Side-chain changes in a nanobody against the copper chaperone PCu(A)C

The target is the copper chaperone PCu(A)C from Betaproteobacteria, possibly a single domain of it. The binder is a 115-residue nanobody, numbered sequentially along its chain rather than by an antibody scheme.

Target sequence: MNLGSVACALLLGAAASAWAGSGDVLANNPWLRESVPGQDTASLQMNLTSIRPARLVAVSSPLSAAVKIQRLYPERGKVKAREVDSLRLPKRYTVVFGDKDFALMLVGLKKQLNAGDRVPVSLTVEFSDKRTLKLDIEAEVKPLDLSYKHYRGREVQDHR

Starting nanobody: QVQLVESGGGLVQAGGSLRLSCAASGFTDLITNTAWYRQAPGKEREWVAAISSSGSSIKYADSVKGRFTISRDNAKNTVYLQMNSLKPEDTAVYYCYVDLLGGYWGQGTQVTVSA

Folding the sequences together gives this model.
Amino acid sequence: MNLGSVACALLLGAAASAWAGSGDVLANNPWLRESVPGQDTASLQMNLTSIRPARLVAVSSPLSAAVKIQRLYPERGKVKAREVDSLRLPKRYTVVFGDKDFALMLVGLKKQLNAGDRVPVSLTVEFSDKRTLKLDIEAEVKPLDLSYKHYRGREVQDHR
Amino acid sequence: QVQLVESGGGLVQAGGSLRLSCAASGFTDLITNTAWYRQAPGKEREWVAAISSSGSSIKYADSVKGRFTISRDNAKNTVYLQMNSLKPEDTAVYYCYVDLLGGYWGQGTQVTVSA
């Protein structure tokens, strides 16, 4: 029951090509938080690893107008975000989205995200030989709860 | 890193008013989706009001429409809930939620409305 794997292999006829590229790139634990009414943006959480040097060059979802790739940085006691056109995926290094360094922001949400929904996301990865890979994944929408959010680089508390 | 601090709760007589504040520290330039939730003893958590990151969408639960007003002061990085015409059924712990990097909750502030 790997719906993520099945989603990455959406079309059985094309599954081998998308999955072959997914052998070089692993998108692990993609998820979103349930939205509040009227929410217009959402932060996609996931871990992304490429076994070869690569760049994440595009992210999209049918549930938003756009997905922005952002670098986060501290400045005078604030966390600031800078939108980038692409992001390096160093060889065998896991890039964590939704932590202190990087964010993927769905902007212009077209519908409310309800717990249990699965959100299609498409990643485009470019390798050093200029080949591109489109990786289709599904992010799980997790329910709101009252537990502390424990990881943002400094604070360590389990976040469900 | 990010902390949300609710304040303004307390004991008030029915018909009275309270103003709740939710101040974020660690993020003074980030404008995000913010909501108030409440939970009465023995009940499920209930959504109360929300304001979108752009500020263009403000929503209220039917039970508080016309009595409560959510607002945001971006210069102070603070979201408010003005609660008027309070009723005993508004008694609850009120929680601030911001949709920042997957979500943050405050620890809550108690509101008690006596008959």

The site includes a target loop running from V36 to D40, strands carrying R33, T41, L72 and K78 to A81, and a patch where L144 leads into a helix bearing L146. All structures and binding changes here are computational predictions, not observations. Each variant is built on, and compared with, the best design so far, called the template. Target residues are marked as such, and all others belong to the nanobody.

1. Y104W enlarges a CDR3 aromatic that has no lasting contact with the target. Against the template, it likely loses on binding. The tryptophan reaches target K149, but the nanobody shifts: N33 loses its hydrogen bond to the backbone of target D40, and S57 leaves target G38. The new contact apparently does not repay the disturbance along that loop.

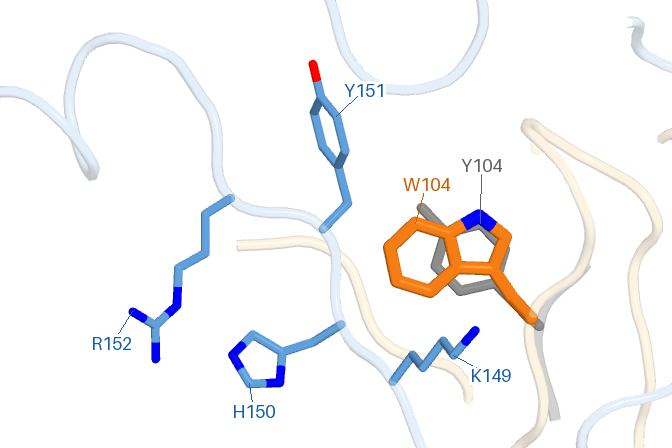
Y104W near target K149, H150, Y151 and R152, with the old side chain gray, the new one orange and the target's residues blue. Throughout, dashed lines are the polar contacts of just the one model drawn; some don't hold up in repeat predictions, and the text doesn't count them.

2. Y97E replaces a CDR3 tyrosine that rests against target V36 and L144. This variant is predicted to bind far worse. The model cannot place it reliably, so new contacts cannot be read. A short, charged carboxylate is probably a poor substitute for a ring covering nonpolar side chains.

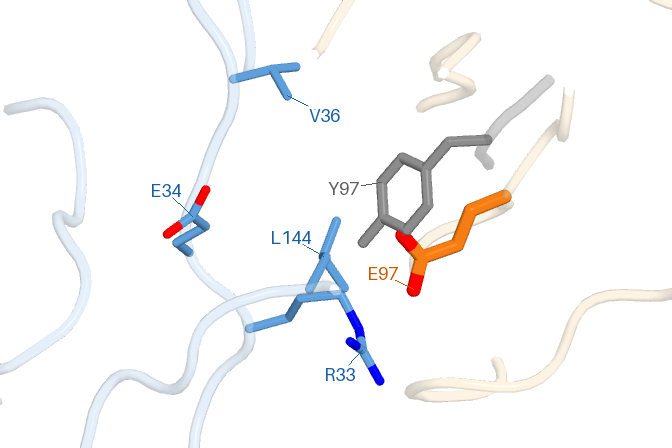
Y97E with target R33, E34, V36 and L144.

3. Y97L puts leucine in place of the same ring, while G102M replaces a CDR3 glycine whose backbone hydrogen-bonds to target R33. Predicted recognition of the target is much poorer, again without a dependable binding arrangement. Hydrophobicity alone may not suffice at 97, though the methionine could also be responsible.

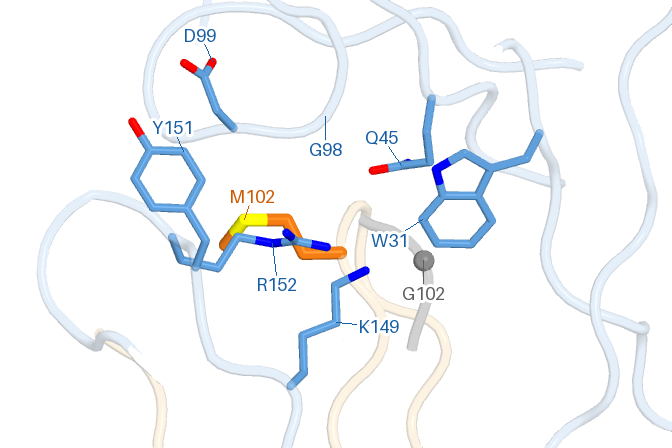
G102M, with the variant laid onto the earlier design's pose, near target W31, Q45, G98 and D99.

4. L30I alters a CDR1 leucine with no persistent target contact, and D99T replaces a CDR3 aspartate that lies against target Q39 and hydrogen-bonds to it. The pair is predicted to help binding and enters the template. I30 makes no lasting contact either, and T99 only grazes target Q39. The nanobody repositions, bringing R45 against target Y148 and breaking the bond from G102 to target R33. Removing a charge from the interface may help, but the contacts do not explain the gain, and neither change can be credited alone.

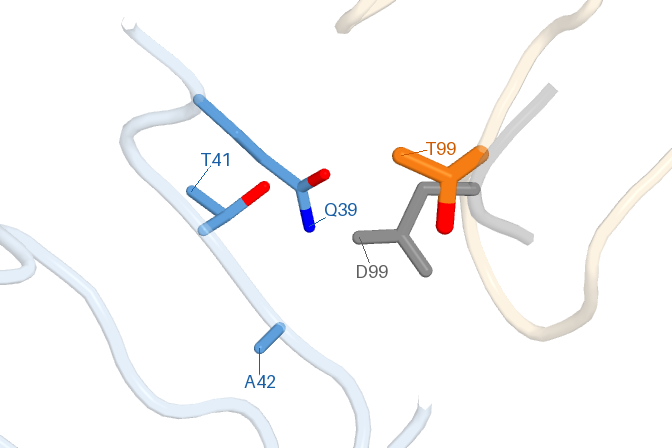
D99T with target Q39, T41 and A42.

5. F27P replaces a CDR1 ring that leans on target V79, and G103R replaces a CDR3 glycine that just brushes target R33. Modelling suggests that they greatly loosen binding, and it finds no convincing complex. Proline restricts the backbone and removes its NH, while arginine brings positive charge toward a target arginine. Either could be the cause.

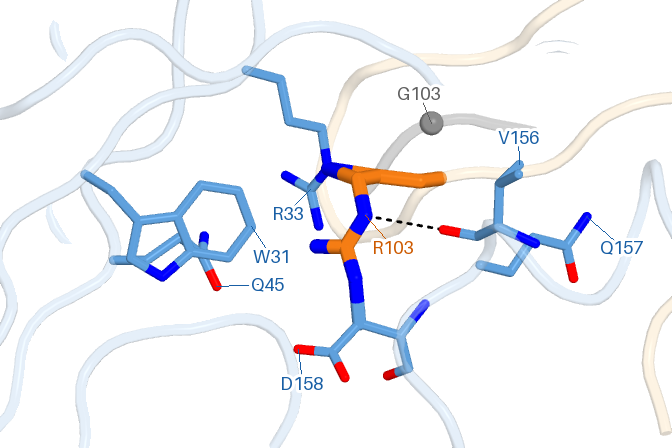
G103R with target W31, R33, Q45 and V156.

6. L101Y changes a CDR3 leucine that contacts target L72, and G102L enlarges the glycine now only skimming target R33. In the prediction, the pair seems binding-neutral, and the template stays. Y101 touches target L72, A103 and M105, and its backbone hydrogen-bonds to target S43 and Q45. L102 meets target E155. However, D29 loses its salt bridge to target K80 and R45 leaves target Y148, so gains and losses may cancel.

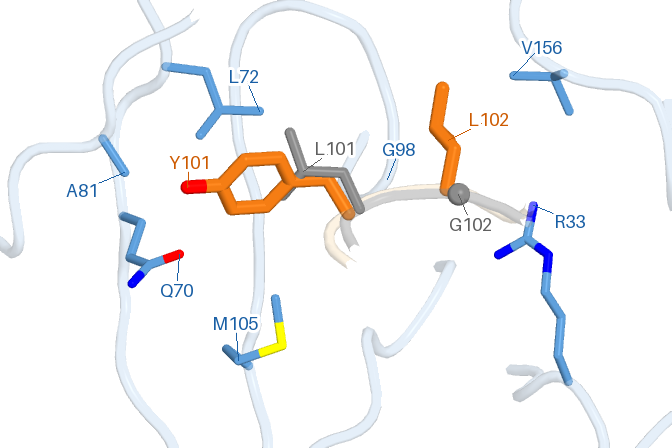
L101Y and G102L with target R33, L72, G98 and M105.

7. K59L replaces a CDR2 lysine lying along target P37 and G38, while G102E places an acid at the glycine near target R33. Against the template, this variant likely loses heavily on binding. L59 keeps only target P37, E102 rests against target R33 without a salt bridge, and the nanobody moves. Reduced loop coverage or a poorly compensated charge might be responsible.

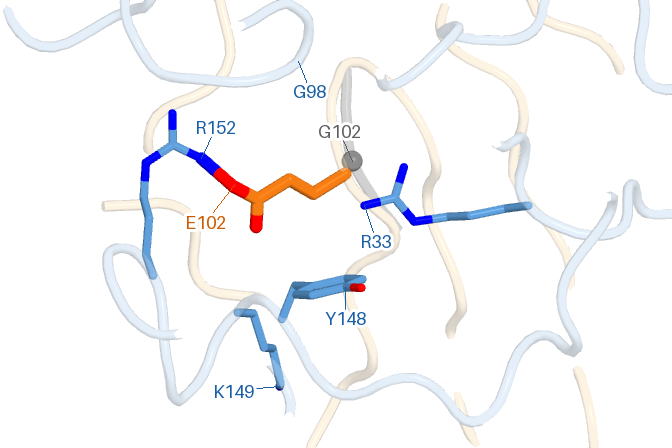
G102E with target R33, G98, Y148 and K149.

8. S52M and S53R enlarge neighbouring CDR2 serines. S52 sits against target D40, and S53 hydrogen-bonds to it through both backbone and side chain. The resulting interface is expected to bind worse. M52 contacts target G38 and Q39 instead, and R53 finds no stable partner despite the nearby acid. As the nanobody shifts, N33 loses hydrogen bonds to target D40 and T41. This close polar fit probably suits small side chains.

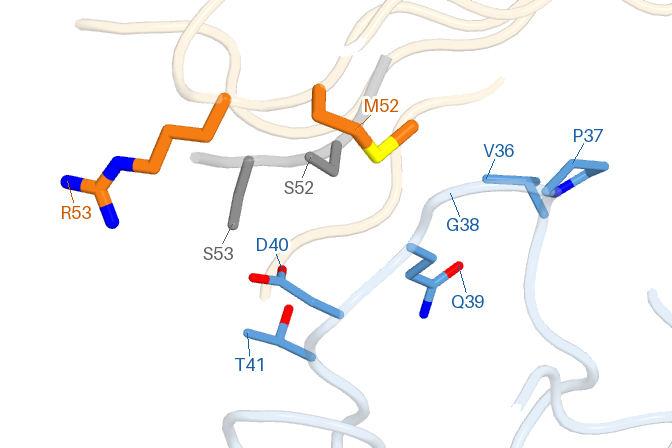
S52M and S53R along the target stretch from V36 to T41.

9. N33F replaces the CDR1 asparagine that touches target Q39 and hydrogen-bonds to target T41 and the backbone of target D40. Computed recognition is poorer. The ring settles against target V36, G38 and Q39 but cannot make those bonds, and the shifted nanobody also loses the contacts of S52 and S53 with target D40. The asparagine amide seems to help hold CDR2 in register.

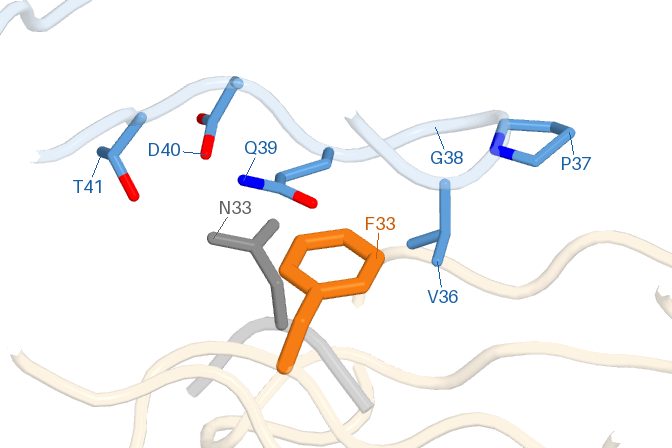
N33F along the target stretch from V36 to T41.

10. G26A adds a methyl group to a CDR1 glycine that grazes target G77 and K78. L100I alters a CDR3 leucine that only brushes target S43 and M105. Together they are predicted to help binding, and both enter the template. A26 forms a backbone-to-backbone hydrogen bond with target V79, while I100 has no lasting contact. G102 regains its bond to target R33, and L101 trades target L72 for G98. Alanine, being less flexible than glycine, may steady CDR1 beside the target strand.

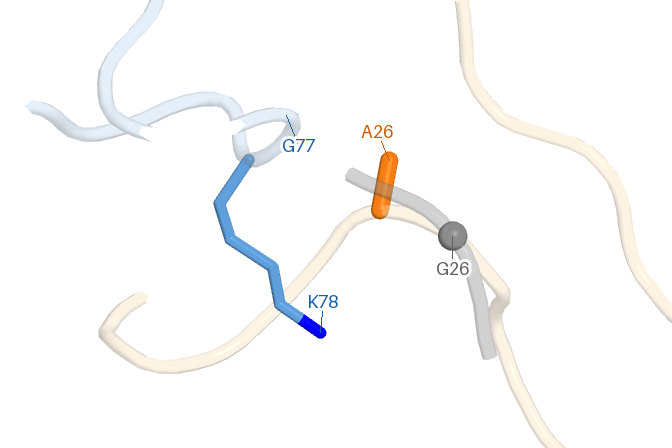
G26A with target G77 and K78.

11. I100L restores the leucine, replacing an isoleucine that makes no lasting target contact. The modelled complex suggests that this tightens binding, so it becomes the template. L100 also stays clear of the target, which points to an indirect effect. L101 recovers target L72, the S25 backbone hydrogen-bonds to target K78, and T28 bonds to the backbone of target V79. This design differs from variant 4 only by G26A, so the alanine accounts for the predicted gain over that design.

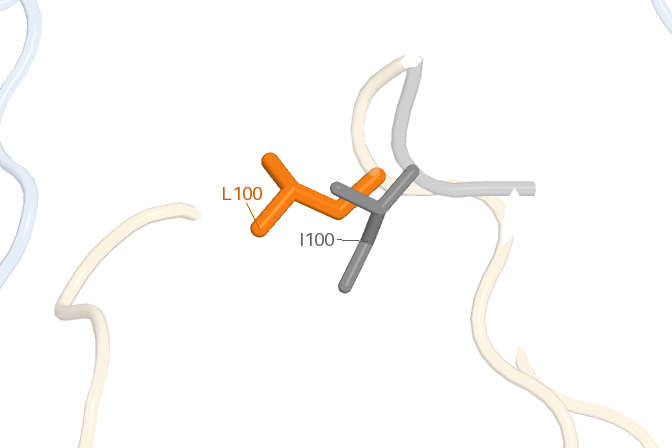
I100L, with no target residue close enough to be drawn.

12. G102A adds a methyl group to the glycine whose backbone again bonds to target R33. Computationally, it seems to hurt binding badly. A102 barely reaches target R33, L101 leaves target G98, and R45 leaves target L146, although new hydrogen bonds form elsewhere. Glycine may permit a loop shape this template needs. Simple crowding is an incomplete explanation, since variant 6 tolerates leucine here alongside L101Y.

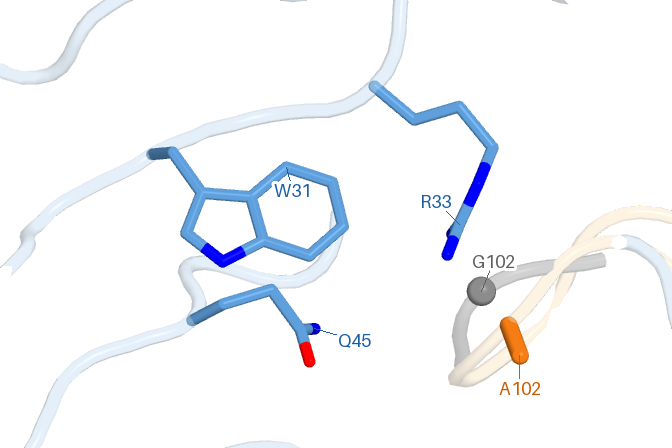
G102A with target W31, R33 and Q45.

13. I30L reverts an isoleucine that now nestles against target V79, K80 and A81. Y97R replaces the ring on target V36 and L144. Against the template, the pair likely loses by a wide margin, and no trustworthy complex emerges. Leucine at 30 is compatible with the starting complex, so charge on the nonpolar patch is the likelier cause, though it is not isolated here.

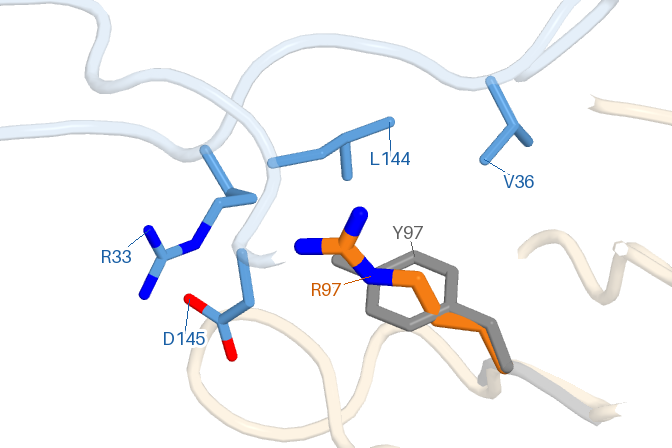
Y97R, with the variant laid onto the earlier design's pose, near target R33, V36, L144 and D145.

14. N33R replaces the asparagine that touches target Q39 and bonds to target D40 and T41. Y97F removes only the hydroxyl from the ring on target V36 and L144. This variant is predicted to bind far worse, with its placement left uncertain. The long arginine could disrupt the polar fit, so the result does not establish that the tyrosine hydroxyl is needed.

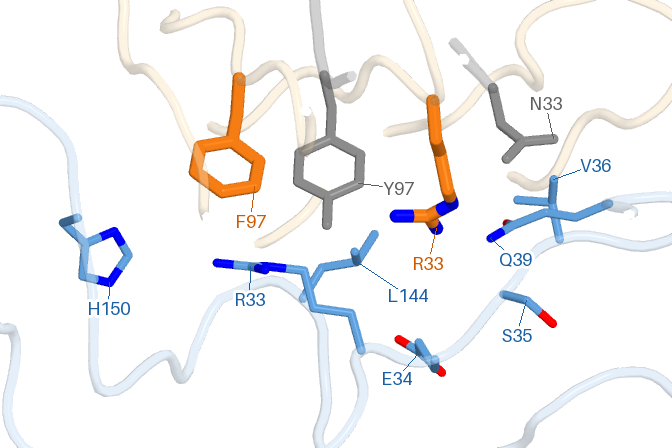
N33R and Y97F with target R33, V36, Q39 and L144.

15. A26V enlarges the alanine, now only skimming target G77 and K78. F27R replaces a phenylalanine that pairs backbone to backbone with target V79. Predicted recognition is much poorer. V26 grazes target V79, and R27 keeps the backbone bond while lying against target K78. S25 loses its bond to that lysine, and T99 leaves target Q39. Like charges side by side, or valine's branching, may unsettle CDR1.

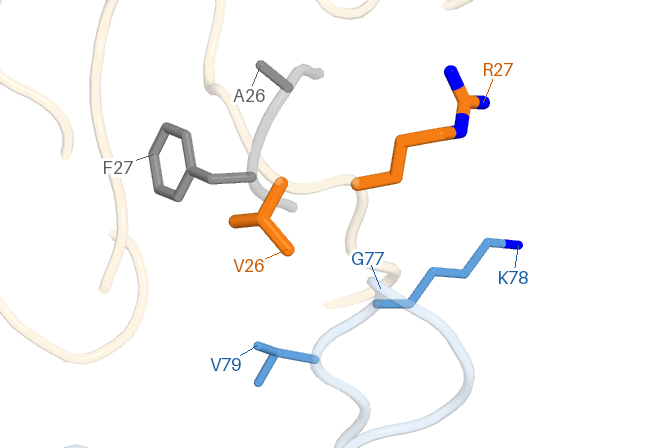
A26V and F27R, with the old binder laid onto the new pose, near target G77, K78 and V79.

16. S52D makes an acid of a serine that now hydrogen-bonds to target D40, and L101H replaces the leucine against target L72 and G98. The pair is predicted to hurt binding severely. D52 has no stable contact, plausibly because the aspartates repel. H101 touches target L72 and V79 and bonds through its backbone to target S43 and Q45. The nanobody shifts, costing S25, F27 and D29 their bonds to target K78 and V79. The two changes cannot be judged separately.

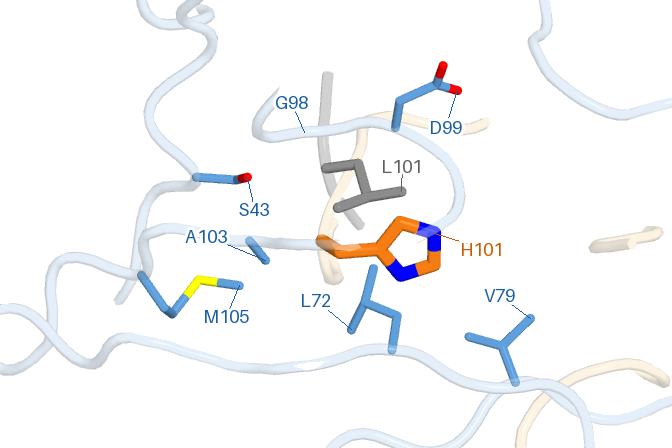
L101H with target S43, L72, V79 and G98.

The best design overall is variant 11, which differs from the start by G26A, L30I and D99T. Its interface is modelled with confidence, and its predicted binding is far better than that of the starting nanobody.

Final nanobody: QVQLVESGGGLVQAGGSLRLSCAASAFTDIITNTAWYRQAPGKEREWVAAISSSGSSIKYADSVKGRFTISRDNAKNTVYLQMNSLKPEDTAVYYCYVTLLGGYWGQGTQVTVSA

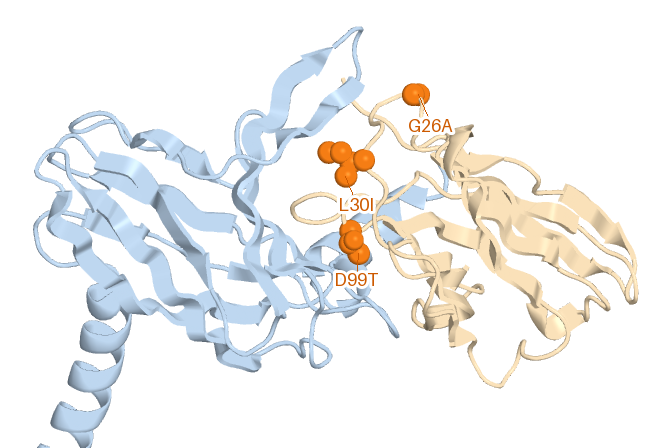
The whole final complex, with the target pale blue, the binder pale orange and the side chains that differ from the start as orange spheres.

The predictions favor a binder that covers the nonpolar target residues V36, L144 and L146, here through Y37, Y97 and W105, with W47 on target P37. Tyrosine is the safest choice at 97, although only glutamate is tested there alone. Around target D40 and T41, they favor small, neutral hydrogen-bonding side chains: N33 and the serines at 52 to 54.

Along target K78 to A81, the favored arrangement has alanine at 26, backbone pairing through F27, isoleucine at 30 against the strand, and an acidic D29 facing the lysines. In CDR3, the preferred set is threonine at 99 beside target Q39, leucine at 100, leucine at 101 against target L72, and glycine at 102 by target R33.

The predictions argue against charge at 97, bulk at 33, 52 and 53, and alanine at 102, and more tentatively against placing like charges beside target D40, R33 or K78. A new contact is worth little in these models if making it pulls the nanobody off its existing hydrogen bonds.